User: The target is a YigZ family protein from Mycoplasmatota, possibly a single domain of it: MNYIAYDEYIEKKSKFIGLKYIIKSKDNVEYIIKKLWEEHKKARHIVYAYIIGNEQNYTGSYNEDREPNGTAAKPMYNLLLKKKMFNTLVVVVRYFGGTKLGAGKLLRAYIKAYKSFI

The starting design is a minibinder of 71 residues: MLSEEEKEILRRFAKAFSVEITEENMREVLDKFEAARGEDVYVELEVEADGQTEIYELFMSYEEFLEMIRQ

The two are predicted to dock like this:
Amino acid sequence: MNYIAYDEYIEKKSKFIGLKYIIKSKDNVEYIIKKLWEEHKKARHIVYAYIIGNEQNYTGSYNEDREPNGTAAKPMYNLLLKKKMFNTLVVVVRYFGGTKLGAGKLLRAYIKAYKSFI
Amino acid sequence: MLSEEEKEILRRFAKAFSVEITEENMREVLDKFEAARGEDVYVELEVEADGQTEIYELFMSYEEFLEMIRQ
Repeated sequence: MNYIAYDEYIEKKSKFIGLKYIIKSKDNVEYIIKKLWEEHKKARHIVYAYIIGNEQNYTGSYNEDREPNGTAAKPMYNLLLKKKMFNTLVVVVRYFGGTKLGAGKLLRAYIKAYKSFI
Repeated sequence: MLSEEEKEILRRFAKAFSVEITEENMREVLDKFEAARGEDVYVELEVEADGQTEIYELFMSYEEFLEMIRQ
């Protein structure tokens, strides 16, 4: 499991770890997410988005992992499509720091975790 | 120029994201939402946060944008 980009953002003791992977199949996604949960057992959420294929024939999905819809995975998915980043998986691992973030700050924190590589 | 309603949208965005944004930059963003007529559109938000200028890239409808900044 080798990511090709990594970033990290901390807001009020909550930690957001952004990761980018090159993938060829949905099996790669399932394997990577499984390994990330094993590595990050105390993470609150592991959100992700991916597309596989090419401009003429692609498939993809996103998973908010119980975050409010539109908070992280959907924006990441839309950006992958807009930027035509095929065969790419983007993941953000979130640890909860004890203080709830409002919807805007939460979205901002996720963006700061992935904006360097999307 | 932003209308009073549009200035309120700016204030809600700034509070929700804990950032500053100029009226000029918000005008540009709102113009893109208006031109999109409710469809998803790519927007760049140029903001000041913690003494640094940052650009946030969003791809969403105006309705989704308003919901995101709602209290």

Where do they meet?

Reply: The binder covers a largely helical, positively charged surface. Its first helix ends at A16 and F17, against target G104, K105, L107 and R108. Its second strand places Y56 by target R108 and I111, and F59 by target N78. Binder D50, E54, E57 and E64 form salt bridges with target R108, K112, K83 and K74, respectively. All structures, and all gains or losses in binding, are computed rather than measured.

User: Each trial is compared with the best design so far, the parent sequence. What does F17M+S18N do?

Reply: It gives a predicted loss. In the parent sequence, F17 rests against target G104, L107 and R108, while S18, in the following loop, only grazes target K105 and R108. The variant has no reliable bound position. Flexible methionine may be a poor replacement for a flat ring, but the two substitutions cannot be separated.

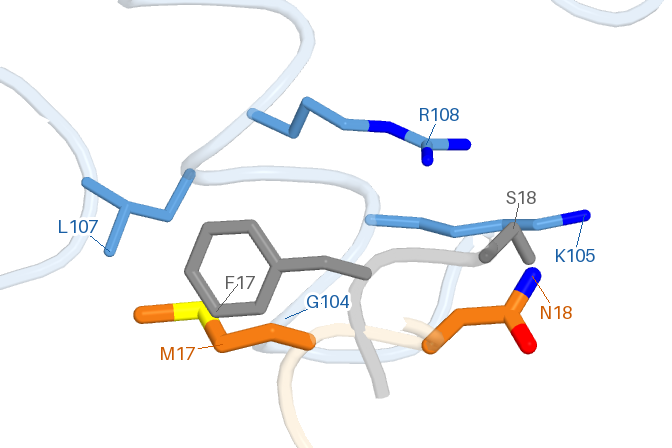
F17M+S18N near target G104, K105, L107 and R108, with old side chains gray, new ones orange and target residues blue. Dashes in these pictures mark polar contacts in a single prediction; the discussion ignores those that don't recur across predictions.

User: What about A16L?

Reply: A loss is predicted. A16 makes a backbone-to-backbone hydrogen bond with target K105. Leucine could in principle make the same bond, so its bulk may hinder that close approach, though the variant's placement is too uncertain to tell.

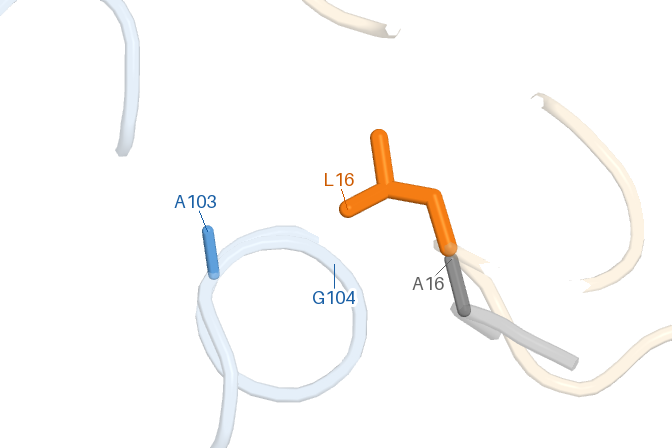
A16L beside target A103 and G104.

User: And A16L+F17D?

Reply: This pair is also a predicted loss, with no dependable pose. Besides enlarging residue 16, it replaces the ring lying on target G104 and L107 with a short, charged group. A16L is unfavorable alone, so the aspartate's share is unknown.

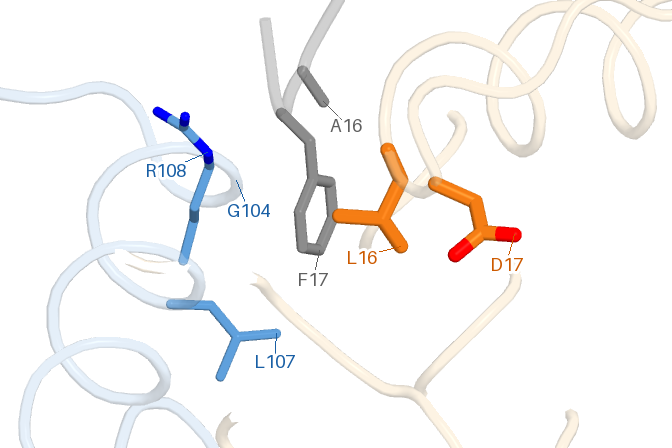
A16L+F17D laid onto the parent's pose, with target G104, L107 and R108.

User: How does D50K fare?

Reply: It comes out as a predicted loss. D50 sits in a binder loop and pairs with target R108. The new contacts are unresolved, but lysine reverses the charge and plausibly turns attraction into repulsion.

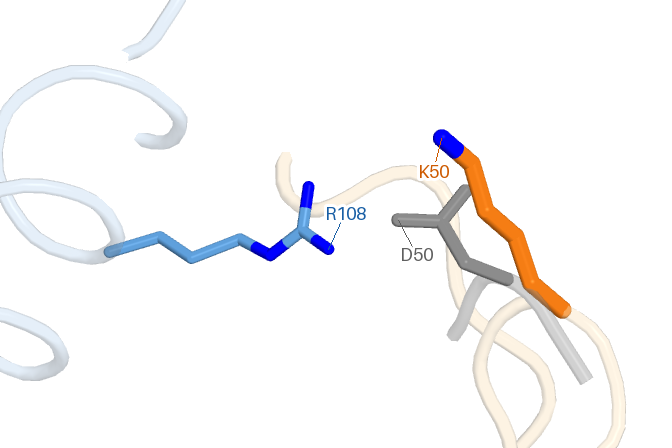
D50K next to target R108.

User: What happens with A16R+A49L?

Reply: The prediction is a loss, and the start remains the parent sequence. A16 bonds to the backbone of target K105, and A49, on the first strand, just brushes target R108. Both side chains grow, and no clear binding arrangement emerges. Crowding at either position, or added positive charge, could be responsible.

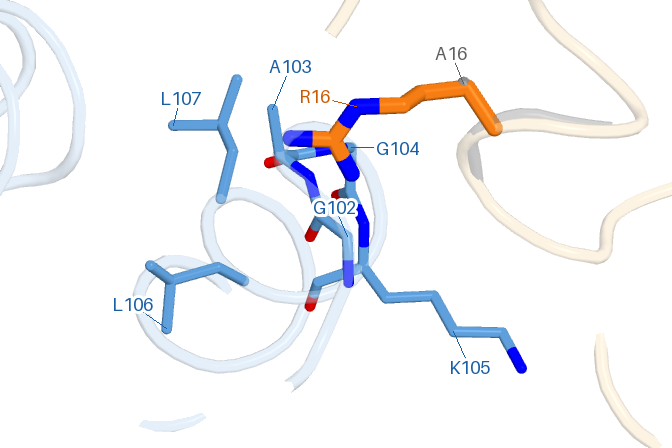
A16R laid onto the parent's pose, with target G102 through L107.

User: What does Y56L do?

Reply: It brings a large predicted gain and is carried forward. The tyrosine on the second strand hydrogen-bonds to target R108 and leans on both R108 and I111. Leucine gives up the hydrogen bond but stays against R108, and binder E54 gains a salt bridge to that arginine. The smaller nonpolar side chain may let R108 settle where it can reach E54. Losing a hydrogen bond can be worthwhile when the neighbors fit better as a result.

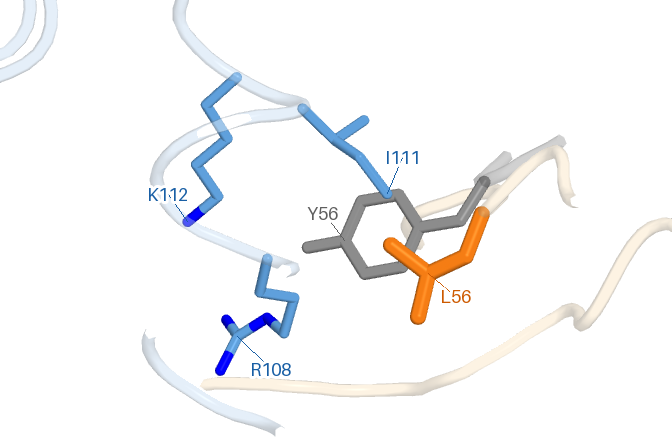
Y56L among target R108, I111 and K112.

User: From that parent sequence, what about S18M+L56D?

Reply: The predicted loss is large. In the parent, S18 lies against target K105 and L56 against target R108; the variant cannot be placed reliably. Aspartate might seem a natural partner for arginine, but position 56 may need a nonpolar surface against the arginine's carbon chain. S18M could contribute too.

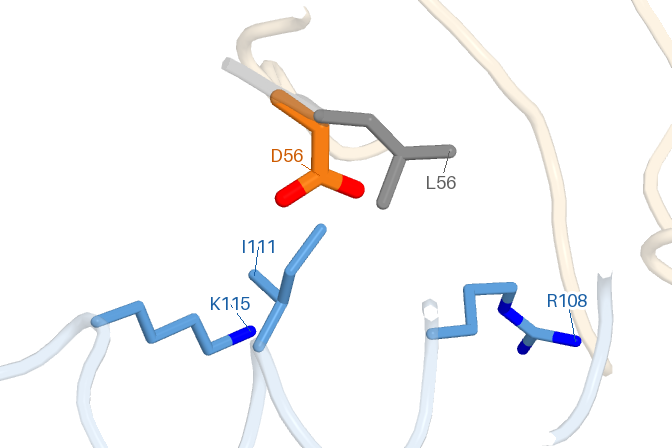
L56D laid onto the parent's pose, with target R108, I111 and K115.

User: And F17R?

Reply: On its own, it causes a large predicted loss. F17 covers target G104 and L107 and has a backbone hydrogen bond to target R108, whereas the arginine variant finds no convincing pose. Glycine leaves room on a helix surface that a ring can fill. Arginine probably fills it poorly and brings positive charge near target K105 and R108.

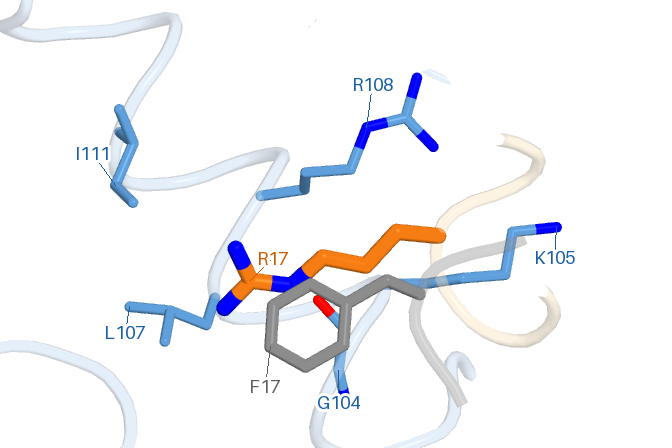
F17R laid onto the parent's pose, with target G104, K105, L107, R108 and I111.

User: How does A49T turn out?

Reply: It is a predicted loss. Alanine hardly reaches target R108, while threonine presses against it and adds a hydrogen bond. Elsewhere, binder Y42 loses contact with target L79. These contacts do not clearly explain the result, but an extra hydrogen bond evidently guarantees nothing.

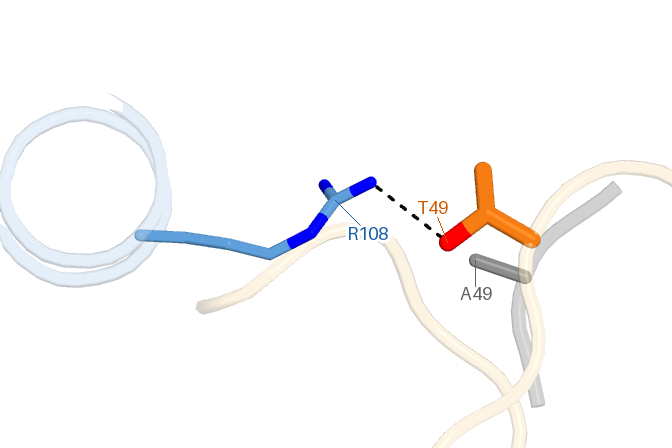
A49T beside target R108.

User: What about S18Y+F59D?

Reply: A large loss is predicted, and the pose becomes uncertain. In the parent sequence, S18 touches target K105, while F59 lies across target N78 and K82 with a backbone hydrogen bond to N78. Removing that ring may cost more packing than an acid near K82 can repay, although the bulky tyrosine at 18 is another possible cause.

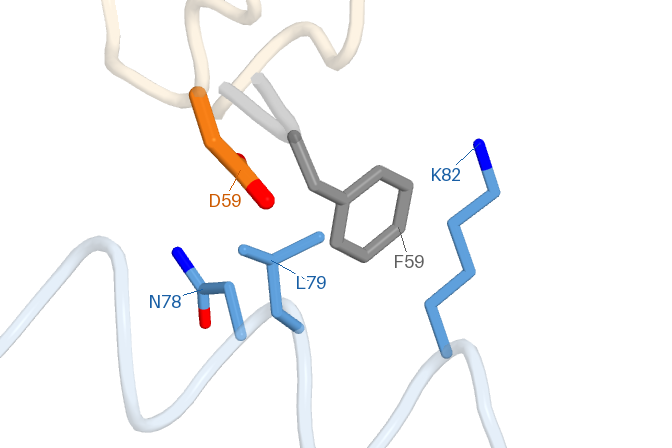
F59D near target N78, L79 and K82.

User: What does E54I do?

Reply: It leads to a large predicted loss. E54, on the second strand, forms salt bridges with target R108 and K112. Isoleucine suits strands in general but cannot pair with either charge, and the variant has no well-defined pose.

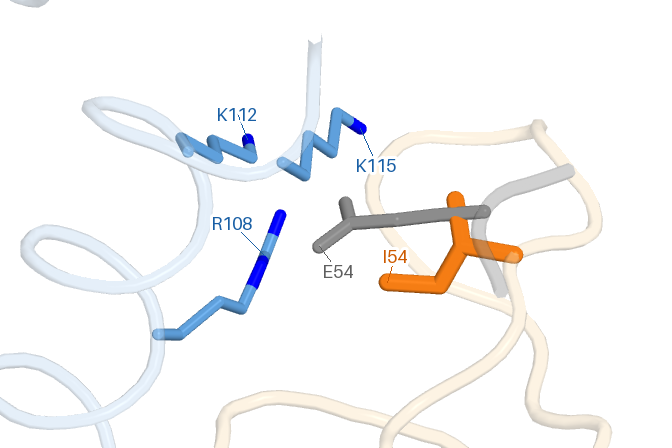
E54I with target R108, K112 and K115.

User: And E54N?

Reply: Here too the predicted loss is large, with no trustworthy placement. Asparagine is polar, but it is neutral and shorter than glutamate. Together with E54I, this suggests that target R108 and K112 call for a negative charge, perhaps with glutamate's reach as well.

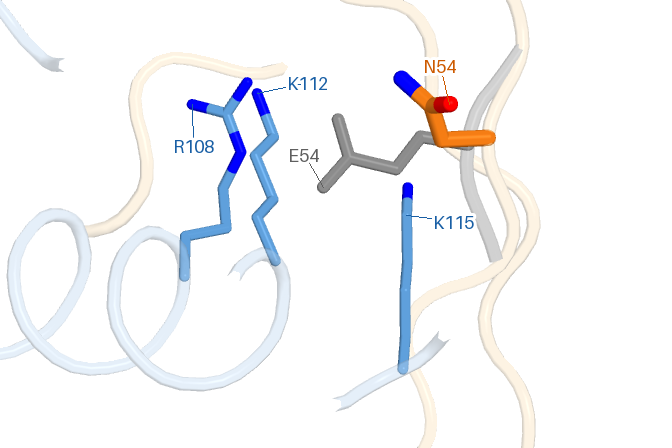
E54N laid onto the parent's pose, with target R108, K112 and K115.

User: How does E57F fare?

Reply: It yields a predicted gain and joins Y56L in the parent sequence. The glutamate's salt bridge to target K83 goes, and the ring settles against target L79 and I111. Nearby, binder D40 gains a salt bridge to target K74, and binder L58 meets target L107. Binder F59 picks up target K74 while losing its contact with K82 and its backbone bond to N78. Covering the nonpolar patch, together with these adjustments, apparently outweighs the lost charge pair.

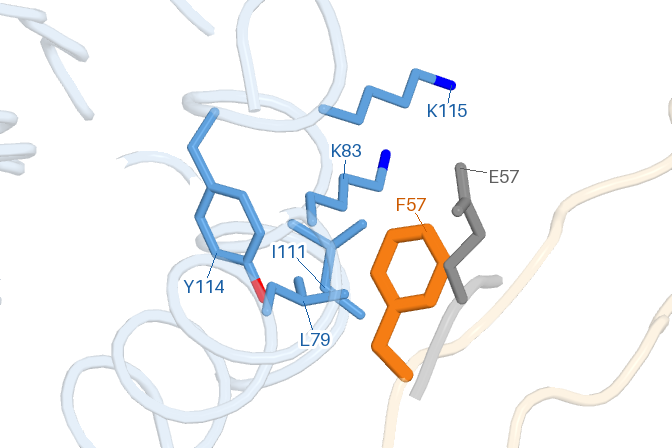
E57F among target L79, K83, I111, Y114 and K115.

User: What happens with F17E+F57D?

Reply: The result is a large predicted loss. F17 sits on target G104, L107 and R108, and F57 on target L79 and I111. With both rings turned into acids, the binder has no reliable pose. Positive as the site is, its nonpolar patches probably disfavor charged groups, which are costly to remove from water. Neither substitution is isolated here.

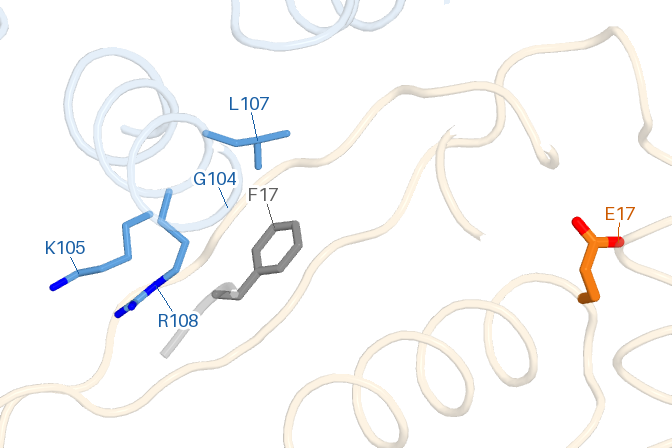
F17E laid onto the parent's pose, with target G104, K105, L107 and R108.

User: And F17D+F59G?

Reply: That trial also shows a large predicted loss, leaving the new contacts undetermined. It removes the ring over target G104 and L107 and the ring against target K74 and N78. Glycine may additionally loosen the second strand, but the loss cannot be assigned to either position.

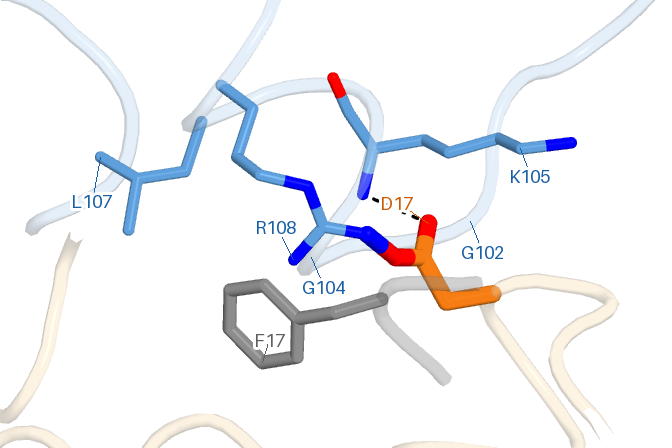
F17D near target G102, G104, K105, L107 and R108.

User: What about S18D+Y42D?

Reply: A gain is predicted, and both substitutions enter the parent sequence. In the loop, D18 keeps serine's contact with target K105 and its backbone hydrogen bond to target R108, and adds a salt bridge to K105. On the first strand, Y42 rests on target L79 and K82; D42 leaves L79, but stays against K82, forms a salt bridge with it and hydrogen-bonds to target N78. Each acid meets a lysine while the rings at 17, 57 and 59 remain, which may explain the gain. The credit belongs to the pair.

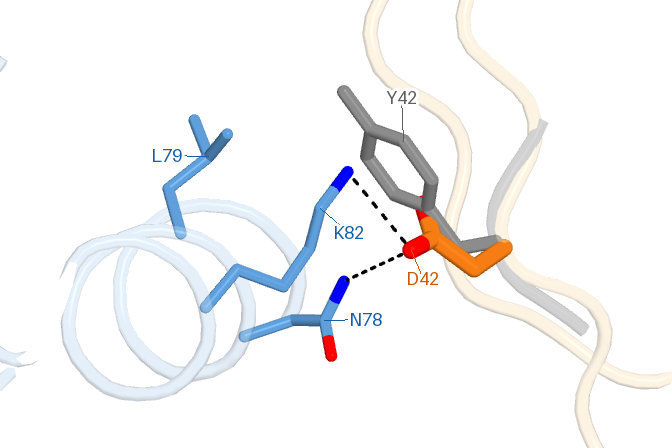
Y42D beside target N78, L79 and K82.

User: What does A16R do on that parent sequence?

Reply: It produces a large predicted loss. The backbone bond to target K105 disappears, the arginine lies against target L107, and the binder shifts. Binder F17 leaves target G104, and binder D18 moves onto G104, losing its packing and salt bridge with K105. A new salt bridge from binder D40 to target K82 does not compensate. As with A16L, the likely lesson is that this helix end needs a small residue.

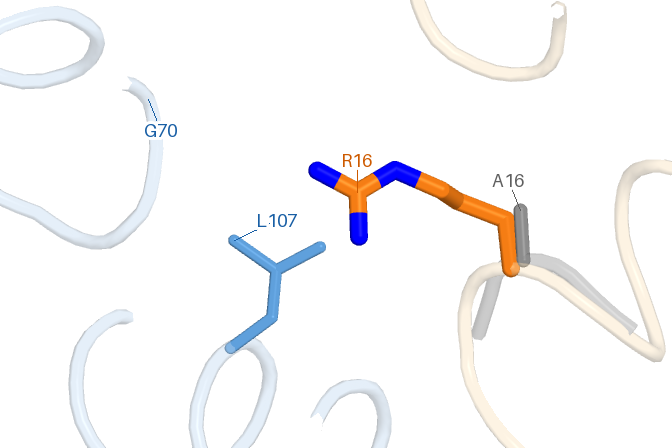
A16R with target G70 and L107, the old binder laid onto the new pose.

User: Which design is best overall?

Reply: The one carrying S18D+Y42D+Y56L+E57F, a large predicted gain over the start, with a confidently modelled interface: MLSEEEKEILRRFAKAFDVEITEENMREVLDKFEAARGEDVDVELEVEADGQTEILFLFMSYEEFLEMIRQ

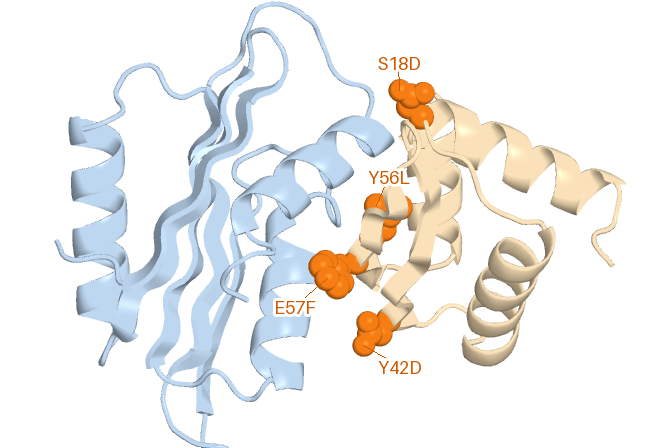
The whole final complex, with the target pale blue, the binder pale orange and side chains that differ from the start as orange spheres.

User: What does this target want from a binder?

Reply: The predictions favor a nonpolar center bordered by acids. In the center, binder F17 covers target G104 and L107, F57 covers target L79, I111 and Y114, and L56 lies against target R108 and I111, where leucine is preferred to tyrosine. The ring of F59, against target K74 and N78, also seems worth keeping, though it is only changed in paired substitutions.

At the border, the clearest preference is for glutamate at binder 54, bridging target R108 and K112. Aspartates at 18 and 42 are favored together, facing target K105 and K82. Binder 16 and 49 do best as alanine among the residues tried, with A16 bonding directly to the target's backbone.

The predictions argue against bulk at 16, positive charge at 17 or 50, a neutral residue at 54, and acids in place of the central nonpolar side chains. Negative charge appears to help where it reaches a target lysine or arginine and leaves that central packing intact.